# An antibody Fv against ATG27, mutation by mutation

Let us begin with the surface that the binder covered. It lay on Autophagy-related protein 27 (ATG27) from Vanderwaltozyma polyspora, where a helical stretch near the start of the chain met neighbouring loops and strands.

The target sequence: LKCANNRVLRKYHIDKHSAKKSVARDTPPSKTTEKWYVNPCEEHPADDIYDGCDKSDDICGIVMVDLPVFNKDPFVIKRIEATDMASFTATEESNALVLRYTGISWGQNMVAANIRYFCDKNSNEDEITSSIWANNDISIIIKGPSGCKK

The starting Fv: VH: QVQLVQSGAEVKKPGSSVKVSCKASGYTFTDYWMNWVRQAPGQGLEWIGIIYPGDSDTRYNAKFQGRVTITVDKSTTTAYMELSSLRSEDTAVYFCARLTFEGWTEAFDIWGQGTTVTVSS VL: DIQMTQSPSSLSASVGDRVTITCKASQSIRSYLNWYQQKPGKAPKFLIYKASSLQSGVPDRFSGSGSGTDFTLTISSLQPEDFATYFCQQYYSYPYTFGQGTKLEIK

Modelled complex:
């Protein structure tokens, strides 16, 4: 009941949805694919989550590199998983619900994740509209019903 | 000091109602969920329902839906539980309990002393 | 509803004994499990959250373990004040549900 009883999260429809997205980036001679899965309330896991993600993950990120010139299959270079081992806070900014995870391990680095939810009352599902790295921090923007107050 | 102090014991006849109070002190009443839990003689614990005093958002165990009403009075920092259409199996000690919630933690950290409700003819 | 089943229903032990109480959930509750201690005529006292984390002020002879469906409360060296009934409780989903309790009697 992590979301149902949280002072901030309880005000939002965040417990009804998960979101996933695959984002491709052209980085010649390679191609980089980022696959994101976000399910902070654990009540609606996607049936077909990405290989290497667990449905108990609040956040799962997989970064793959494709080198077709070398006739190699794509391979994973980064795997980020935020679970109940990470620190978690929820706050409100002007027009957004913000979830912050810290203490996510990746190799010897510590990763932080910021998930920003914006309300879209015209949508029945959450959509990841942005994923941006800044050093070791990942910022993810989600637009959909989860960002809407009850 | 954080504490929950409940109203005194009640003896009721079948078919009547009981309203138990729970006075909170020593913390910000509107910041924590308040729960009601009962325990029949020699039995385990049974969750009745929960209320958020800040906005009266209320959830009930389906077993009690339709017979129980949980309310709060913010001006007196008091929670109430009213159970109607009493039966002999409703004989129990009724507890209020504060729910602490931080990050991943969710637990009944502070309990009232309990209110014994006896239902007999 | 998620059913919580405790074993044993009661046990007797001597001061200094190691005591183990188990709790089984009817479906996975991950690690969303609490333990409470209740002495006769008193309200329950919160001991352990998230299966294995001790609440402040709880003696370190108490420990919890498990995840998924199978959980254990252990008292490593039983003291006279540990005579009580112990309950597990899941907070994975509504309604909150408790185990039926394990009564610990000290010889």
């Amino acid at each position: 009941l992590k979301c149902a009883n949280n002072r901030v999260l309880r005000k939002y429809h965040i417990d009804k949805h998960s979101a996933k997205k695959s984002v491709a980036r052209d980085t010649p001679p390679s191609k980089t694919t980022e696959k994101w899965y976000v399910n902070p309330c654990e009540e609606h896991p996607a049936d077909d989550i990405y290989d290497g993600c667990d449905k108990s993950d609040d956040i799962c990120g997989i970064v793959m590199v494709d080198l077709p010139v070398f006739n190699k299959d794509p391979f994973v270079i980064k795997r980020i998983e935020a679970t109940d081992m990470a620190s978690f806070t929820a706050t409100e900014e002007s027009n957004a619900l913000v979830l912050r995870y810290t203490g996510i391990s990746w190799g010897q680095n510590m990763v932080a994740a910021n998930i920003r939810y914006f309300c879209d009352k015209n949508s029945n599902e959450d959509e990841i509209t942005s994923s941006i790295w800044a050093n070791n921090d990942i910022s993810i923007i989600i637009k959909g019903p989860s960002g809407c107050k009850k | 000091q954080v504490q929950l102090v409940q109203s005194g014991a009640e003896v009721k006849k079948p078919g009547s109602s009981v309203k138990v109070s729970c006075k909170a002190s020593g913390y910000t009443f509107t910041d924590y969920w308040m729960n009601w839990v009962r325990q029949a003689p020699g039995q385990g614990l049974e969750w009745i329902g929960i209320i958020y005093p800040g906005d009266s958002d209320t959830r009930y165990n389906a077993k009690f839906q339709g017979r129980v009403t949980i309310t709060v009075d913010k001006s007196t920092t008091t929670a109430y539980m009213e159970l109607s259409s009493l039966r002999s199996e409703d004989t129990a000690v009724y507890f209020c309990a504060r729910l602490t919630f931080e990050g991943w933690t969710e637990a009944f950290d502070i309990w009232g002393q309990g209110t014994t409700v006896t239902v007999s003819s | 509803d998620i059913q919580m089943t405790q074993s044993p229903s009661s046990l007797s032990a001597s001061v200094g004994d190691r005591v183990t109480i188990t709790c089984k959930a009817s479906q996975s509750i991950r690690s969303y499990l609490n333990w409470y201690q209740q002495k006769p005529g008193k309200a329950p006292k919160f001991l352990i959250y998230k299966a294995s984390s001790l609440q402040s002020g709880v003696p370190d002879r108490f420990s919890g373990s498990g995840s998924g469906t199978d959980f254990t409360l252990t008292i490593s060296s039983l003291q006279p004040e540990d005579f009580a009934t112990y309950f597990c409780q899941q907070y994975y989903s509504y309604p909150y549900t408790f185990g039926q309790g394990t009564k610990l009697e000290i010889k």

Every structure and outcome you will meet was computed, and none was measured. Residues are numbered sequentially along each chain, rather than by an antibody scheme. Each step mutated the current lead, the best design up to that point.

## Step 1: heavy Y52W, T100E and E102S

We start with a larger ring in CDR-H2 and an acid moved along CDR-H3. The starting design had no reliable placement on the target, so the old residues had no contacts to describe.

The predicted change in binding was nil. The variant was just as hard to place, and the starting design stayed.

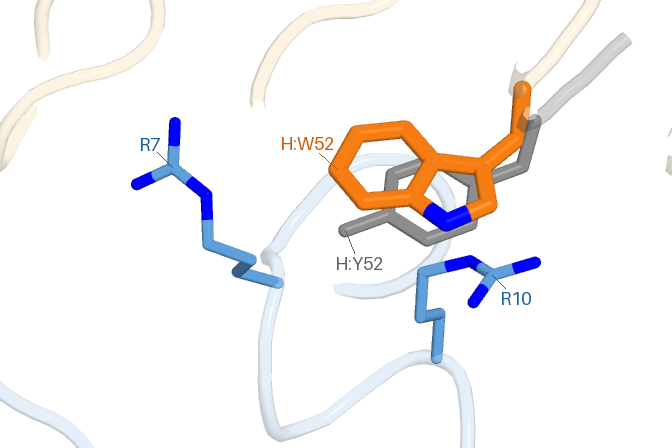
Heavy Y52W is shown near target R7 and R10, with the old side chain gray, the new one orange and target residues blue. Throughout, dashed lines are the polar contacts of just the one model drawn; only those that persist from model to model count as bonds in the text.

## Step 2: heavy T100E, F101W and W104F

Here the same new glutamate came with two aromatic swaps in CDR-H3, again at residues with no known partners.

Predicted affinity for the target remained equally poor. No dependable complex emerged to interpret, and the mutations were dropped.

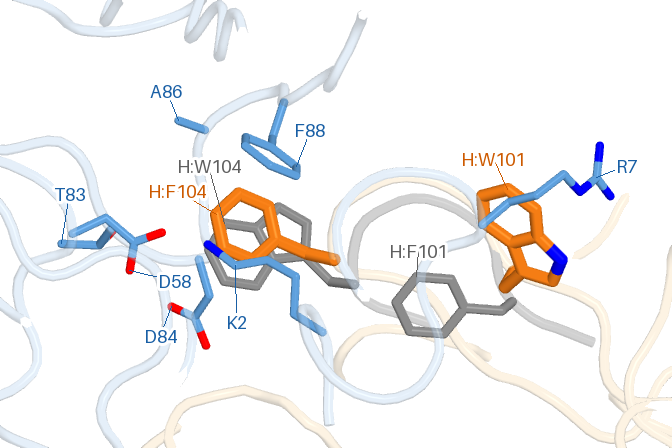
Heavy W104F and F101W are shown with target K2, R7, D58, T83, D84, A86 and F88.

## Step 3: heavy Y52W, T100E and E102Q

Now take step 1 again, on the same unplaced starting design, but with glutamine instead of serine at heavy 102.

Modelled with the target, this variant seemed a stronger binder, and it became the current lead. Heavy W52 lay against target R10, plausibly because a broad indole suits arginine's flat, charged end. Heavy E100 and Q102 made no lasting contact. Notice that the tryptophan had not been enough in step 1. Only position 102 separated those variants, and the contacts did not explain why it mattered.

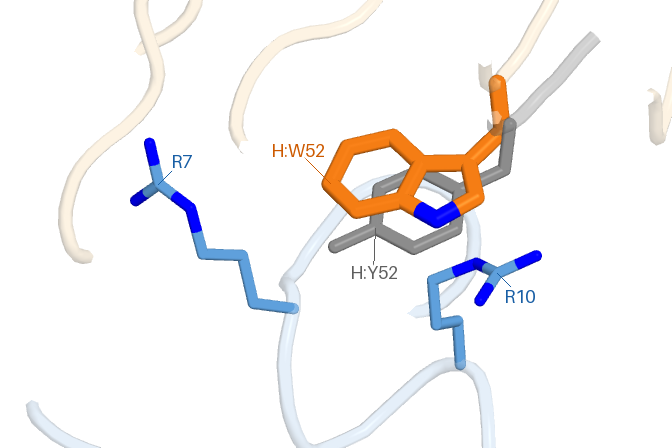
Heavy Y52W is shown beside target R7 and R10.

## Step 4: heavy I50Q, L99M and Q102E

Heavy I50 only grazed target N5, heavy L99 rested against it, and heavy Q102 had no regular partner.

The computed change in binding was negligible, so the current lead stayed. Heavy Q50 and M99 met target N5 much as before, and heavy E102 brushed target R7. Elsewhere, heavy W104 gained a hydrogen bond to the backbone of target D84 but left target D58 and T83. Light R30 lost its salt bridge to target E42, and both it and heavy R59 came near target lysines. Gains and losses may have cancelled.

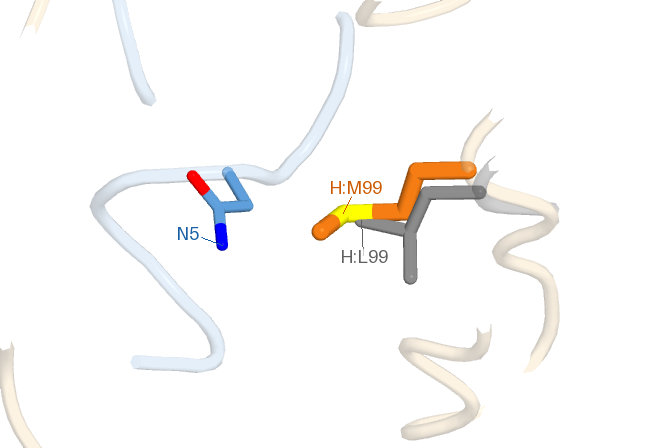
Heavy L99M is shown beside target N5.

## Step 5: light Y32N and Y94M

Turn to the light chain. Its Y32 leaned on target D84, while its Y94 touched target L1 and hydrogen-bonded to target N5.

Predicted affinity was probably reduced, and both tyrosines were kept. The variant could not be placed reliably. Asparagine offers less surface and methionine lacks the hydroxyl, so either loss could have been responsible.

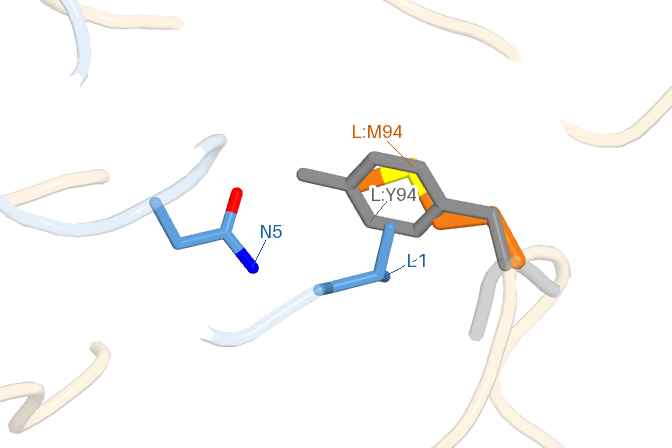
Light Y94M is shown with target L1 and N5.

## Step 6: heavy Q102E and light R30K

Heavy Q102, which had no persistent contact, returned to glutamate. Light R30, which lay against target E42 and formed a salt bridge with it, became lysine.

In the modelled complex, this variant appeared a far stronger binder and took over as the current lead. Light K30 kept the salt bridge, light Y32 gained a hydrogen bond to target D84, and heavy E102 found no steady partner. The new bond may have helped, but these modest changes hardly explained so large a gain, and neither mutation was tested alone.

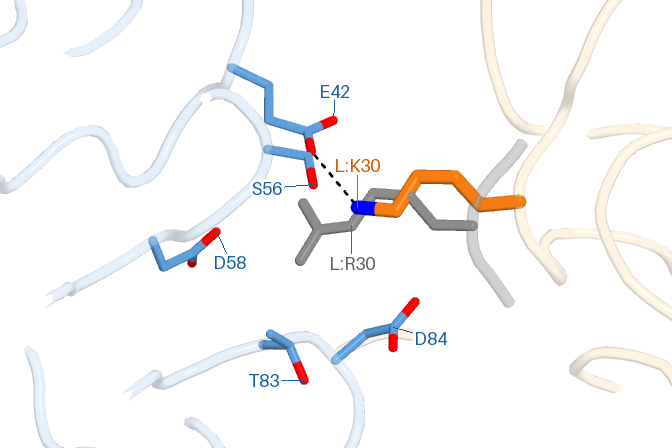
Light R30K is shown with target E42, S56, D58, T83 and D84.

## Step 7: heavy F101V and W104F

Two CDR-H3 side chains shrank. Heavy F101 had covered target N5, N6 and R7. Heavy W104 had sat among target K2, D58, T83, D84, F88 and Y101, hydrogen-bonding to the backbone of target A86.

The predicted change in binding was about nil, and the current lead stood. Heavy V101 reached only target N5, while heavy F104 occupied the tryptophan's site without its hydrogen bond. Light Y32 lost its bond to target D84, and light K50 its packing there. Perhaps in compensation, heavy D31 met target R7, and light K30 reached target S56 and D84.

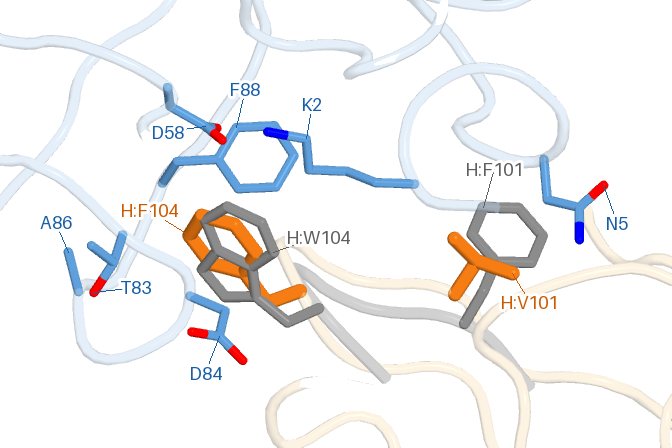
Heavy W104F and F101V are shown with target K2, N5, D58, T83, D84, A86 and F88.

## Step 8: heavy I50Q and G54Y, light S31R

Heavy I50 skimmed target N5, while heavy G54 and light S31 were small residues without consistent target contacts.

Computed affinity fell sharply, and the variant was discarded with no trustworthy complex to inspect. Since heavy I50Q had been tolerated in step 4, we might suspect the other two. Replacing glycine can strain a loop, and arginine adds bulk and charge, but neither effect was isolated.

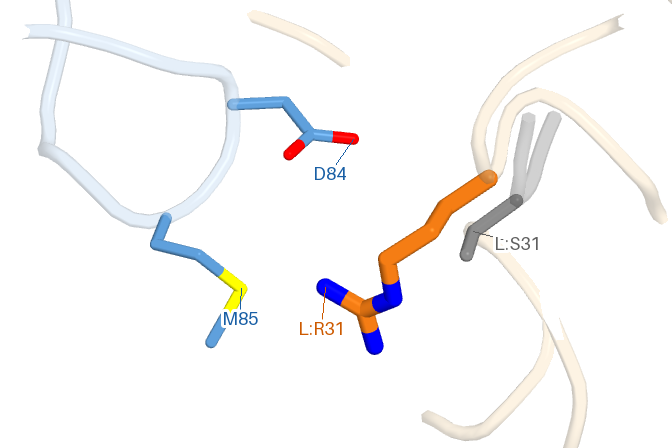
Light S31R is shown near target D84 and M85.

## Step 9: heavy W104F

This time heavy W104 changed alone. Recall that it nestled among target residues including K2, F88 and Y101, and bonded to the backbone of target A86.

Modelled on the target, the variant seemed a weaker binder, so tryptophan stayed. Phenylalanine kept most neighbours but lost target T83 and the backbone bond. Heavy W52 left target R7, and light Y32 and K50 loosened their hold on target D84, although heavy L99 and light K30 gained contacts. The indole's size and NH probably helped here, though step 7 suggested that the cost of losing them depended on heavy 101.

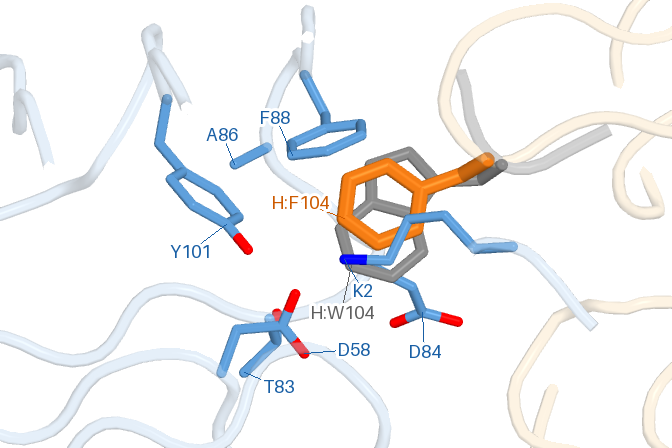
Heavy W104F is shown among target K2, D58, T83, D84, A86, F88 and Y101.

## Step 10: heavy F101Q and W104I, light K30R

Heavy F101 lay across target N5 to R7, heavy W104 occupied the site by target F88, and light K30 paired with target E42.

The predicted change in binding was a large decrease, and the mutations were dropped. The Fv no longer settled convincingly on the target. Removing both rings from CDR-H3 was a likely cause, although the arginine could have contributed.

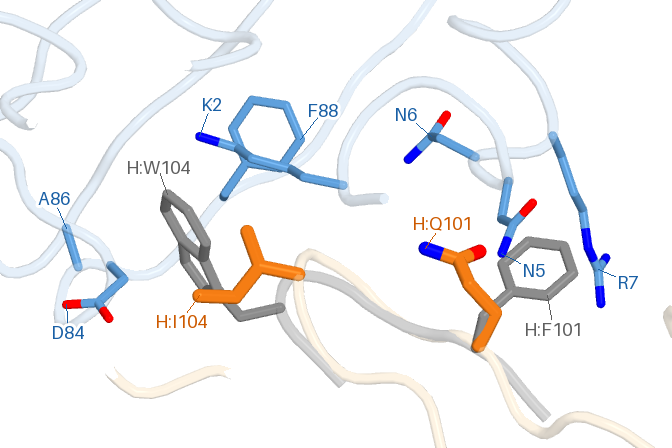
Heavy W104I and F101Q are shown with target K2, N5, N6, R7, D84, A86 and F88.

## Step 11: heavy I50Q and F101I, light Q55E

Heavy I50 just reached target N5, heavy F101 spanned target N5, N6 and R7, and light Q55 had no stable contact.

Predicted affinity improved slightly, making this the current lead. Heavy Q50 still only grazed target N5, heavy I101 rested on that residue alone, and light E55 gained no partner. The contacts did not explain the gain, but they suggested that heavy 101 needed no ring.

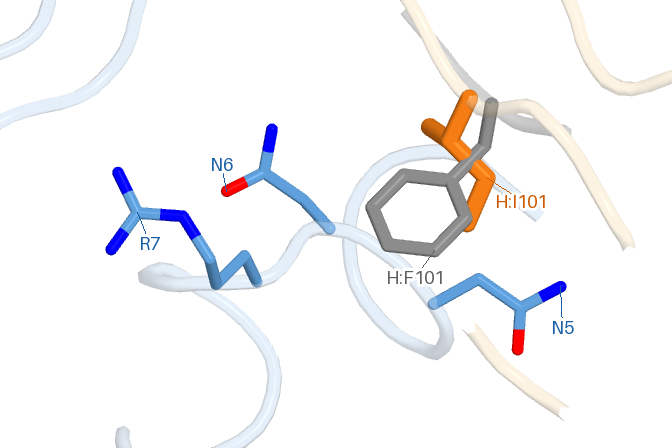
Heavy F101I is shown with target N5, N6 and R7.

## Step 12: heavy I101V

Next, heavy I101, which sat against target N5, was shortened by one carbon.

In the modelled complex, the variant seemed no different as a binder, and isoleucine stayed. Valine kept the same contact, heavy D31 gained a salt bridge to target R7, and heavy Q50 hydrogen-bonded to target N5. Apparently either branched side chain sufficed, and extra polar bonds brought no clear benefit.

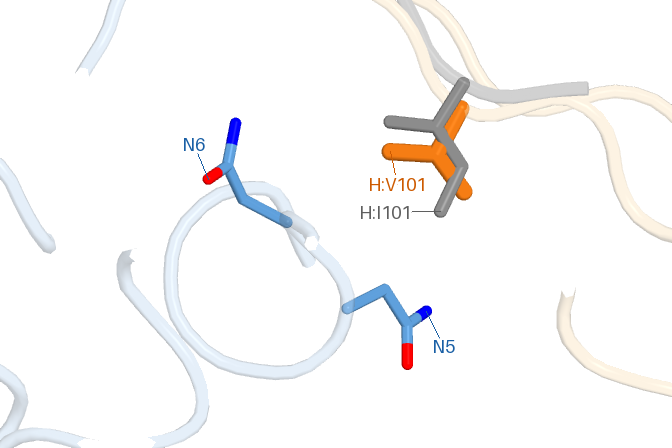
Heavy I101V is shown beside target N5 and N6.

## Step 13: light K30R and E55Q

Both mutations restored starting residues. Light K30 had touched target E42 and formed a salt bridge there, while light E55 had no regular partner.

The computed change in binding was negligible, and the current lead remained. Light R30 only brushed target S56 and D84, and light Q55 made no lasting contact. The salt bridge therefore looked dispensable here, which should make us wary of crediting step 6 to lysine alone.

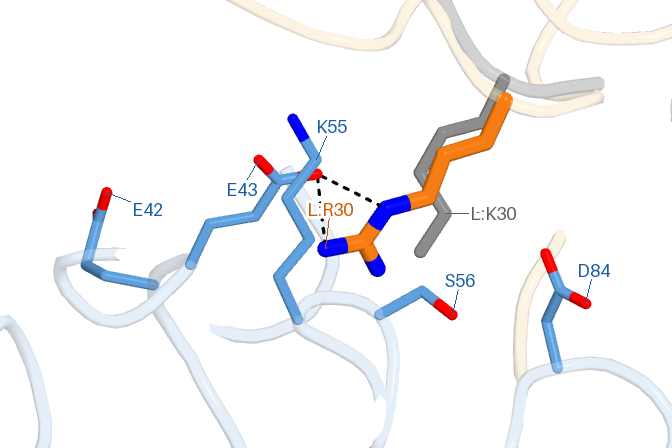
Light K30R is shown with target E42, E43, K55, S56 and D84.

## Step 14: heavy I101V and W104F

Heavy I101 rested on target N5, and heavy W104 held its usual site and its bond to the backbone of target A86.

Predicted affinity was essentially unchanged, so neither mutation was kept. Both new side chains preserved the packing, but the backbone bond vanished, as did light Y32's bond to target D84 and heavy W33's contact with target R10. The polar bonds of step 12 returned, and light K30 paired with target D84. As in step 7, new contacts accompanying valine may have offset the loss of tryptophan.

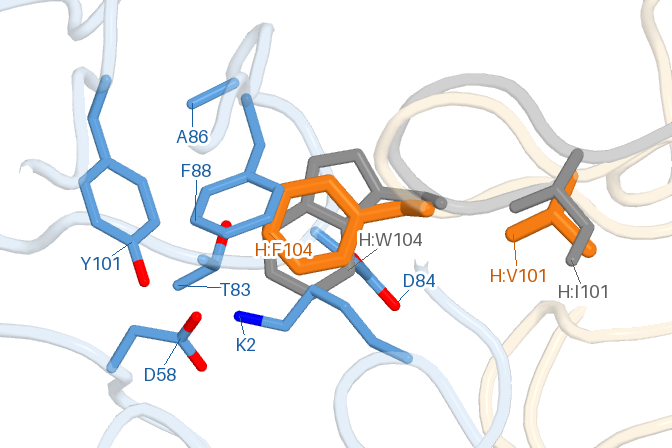
Heavy W104F and I101V are shown with target K2, D58, T83, D84, A86, F88 and Y101.

## What this target wanted from a binder

The best design came from step 11. It carried heavy I50Q, Y52W, T100E and F101I with light R30K and Q55E. It was predicted to bind far better than the start, with moderate confidence in its interface.

Its sequence: VH: QVQLVQSGAEVKKPGSSVKVSCKASGYTFTDYWMNWVRQAPGQGLEWIGQIWPGDSDTRYNAKFQGRVTITVDKSTTTAYMELSSLRSEDTAVYFCARLEIEGWTEAFDIWGQGTTVTVSS VL: DIQMTQSPSSLSASVGDRVTITCKASQSIKSYLNWYQQKPGKAPKFLIYKASSLESGVPDRFSGSGSGTDFTLTISSLQPEDFATYFCQQYYSYPYTFGQGTKLEIK

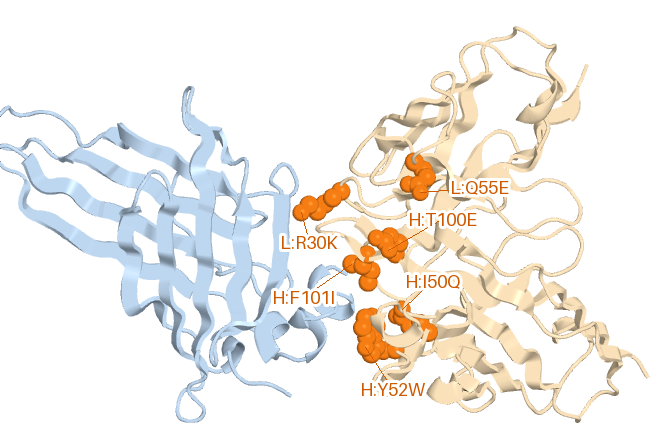
The whole final complex is shown with the target pale blue, the binder pale orange and side chains that differ from the start as orange spheres.

So what should you take away? The predictions favored surrounding target L1 and N5 with side chains that both packed and hydrogen-bonded: light Y94 and Y96 and heavy E106, joined at N5 by heavy W33. Target R10 was met by tryptophans at heavy 33 and 52 and aspartates at heavy 55 and 57, while light Y32 and K50 held target D84. Of these, only heavy 52 and light 32 and 94 were varied.

In CDR-H3, the predictions favored a hydrophobic side chain at heavy 101 and an aromatic one at heavy 104. Tryptophan was the safer choice at 104, since phenylalanine matched it in a placed complex only alongside heavy V101. Light 30 accepted either lysine or arginine.

They argued against putting glutamine at heavy 101 with isoleucine at 104, against enlarging heavy G54 and light S31 together, and probably against replacing light Y32 and Y94. Each of those warnings came from combined mutations, so none singled out one residue.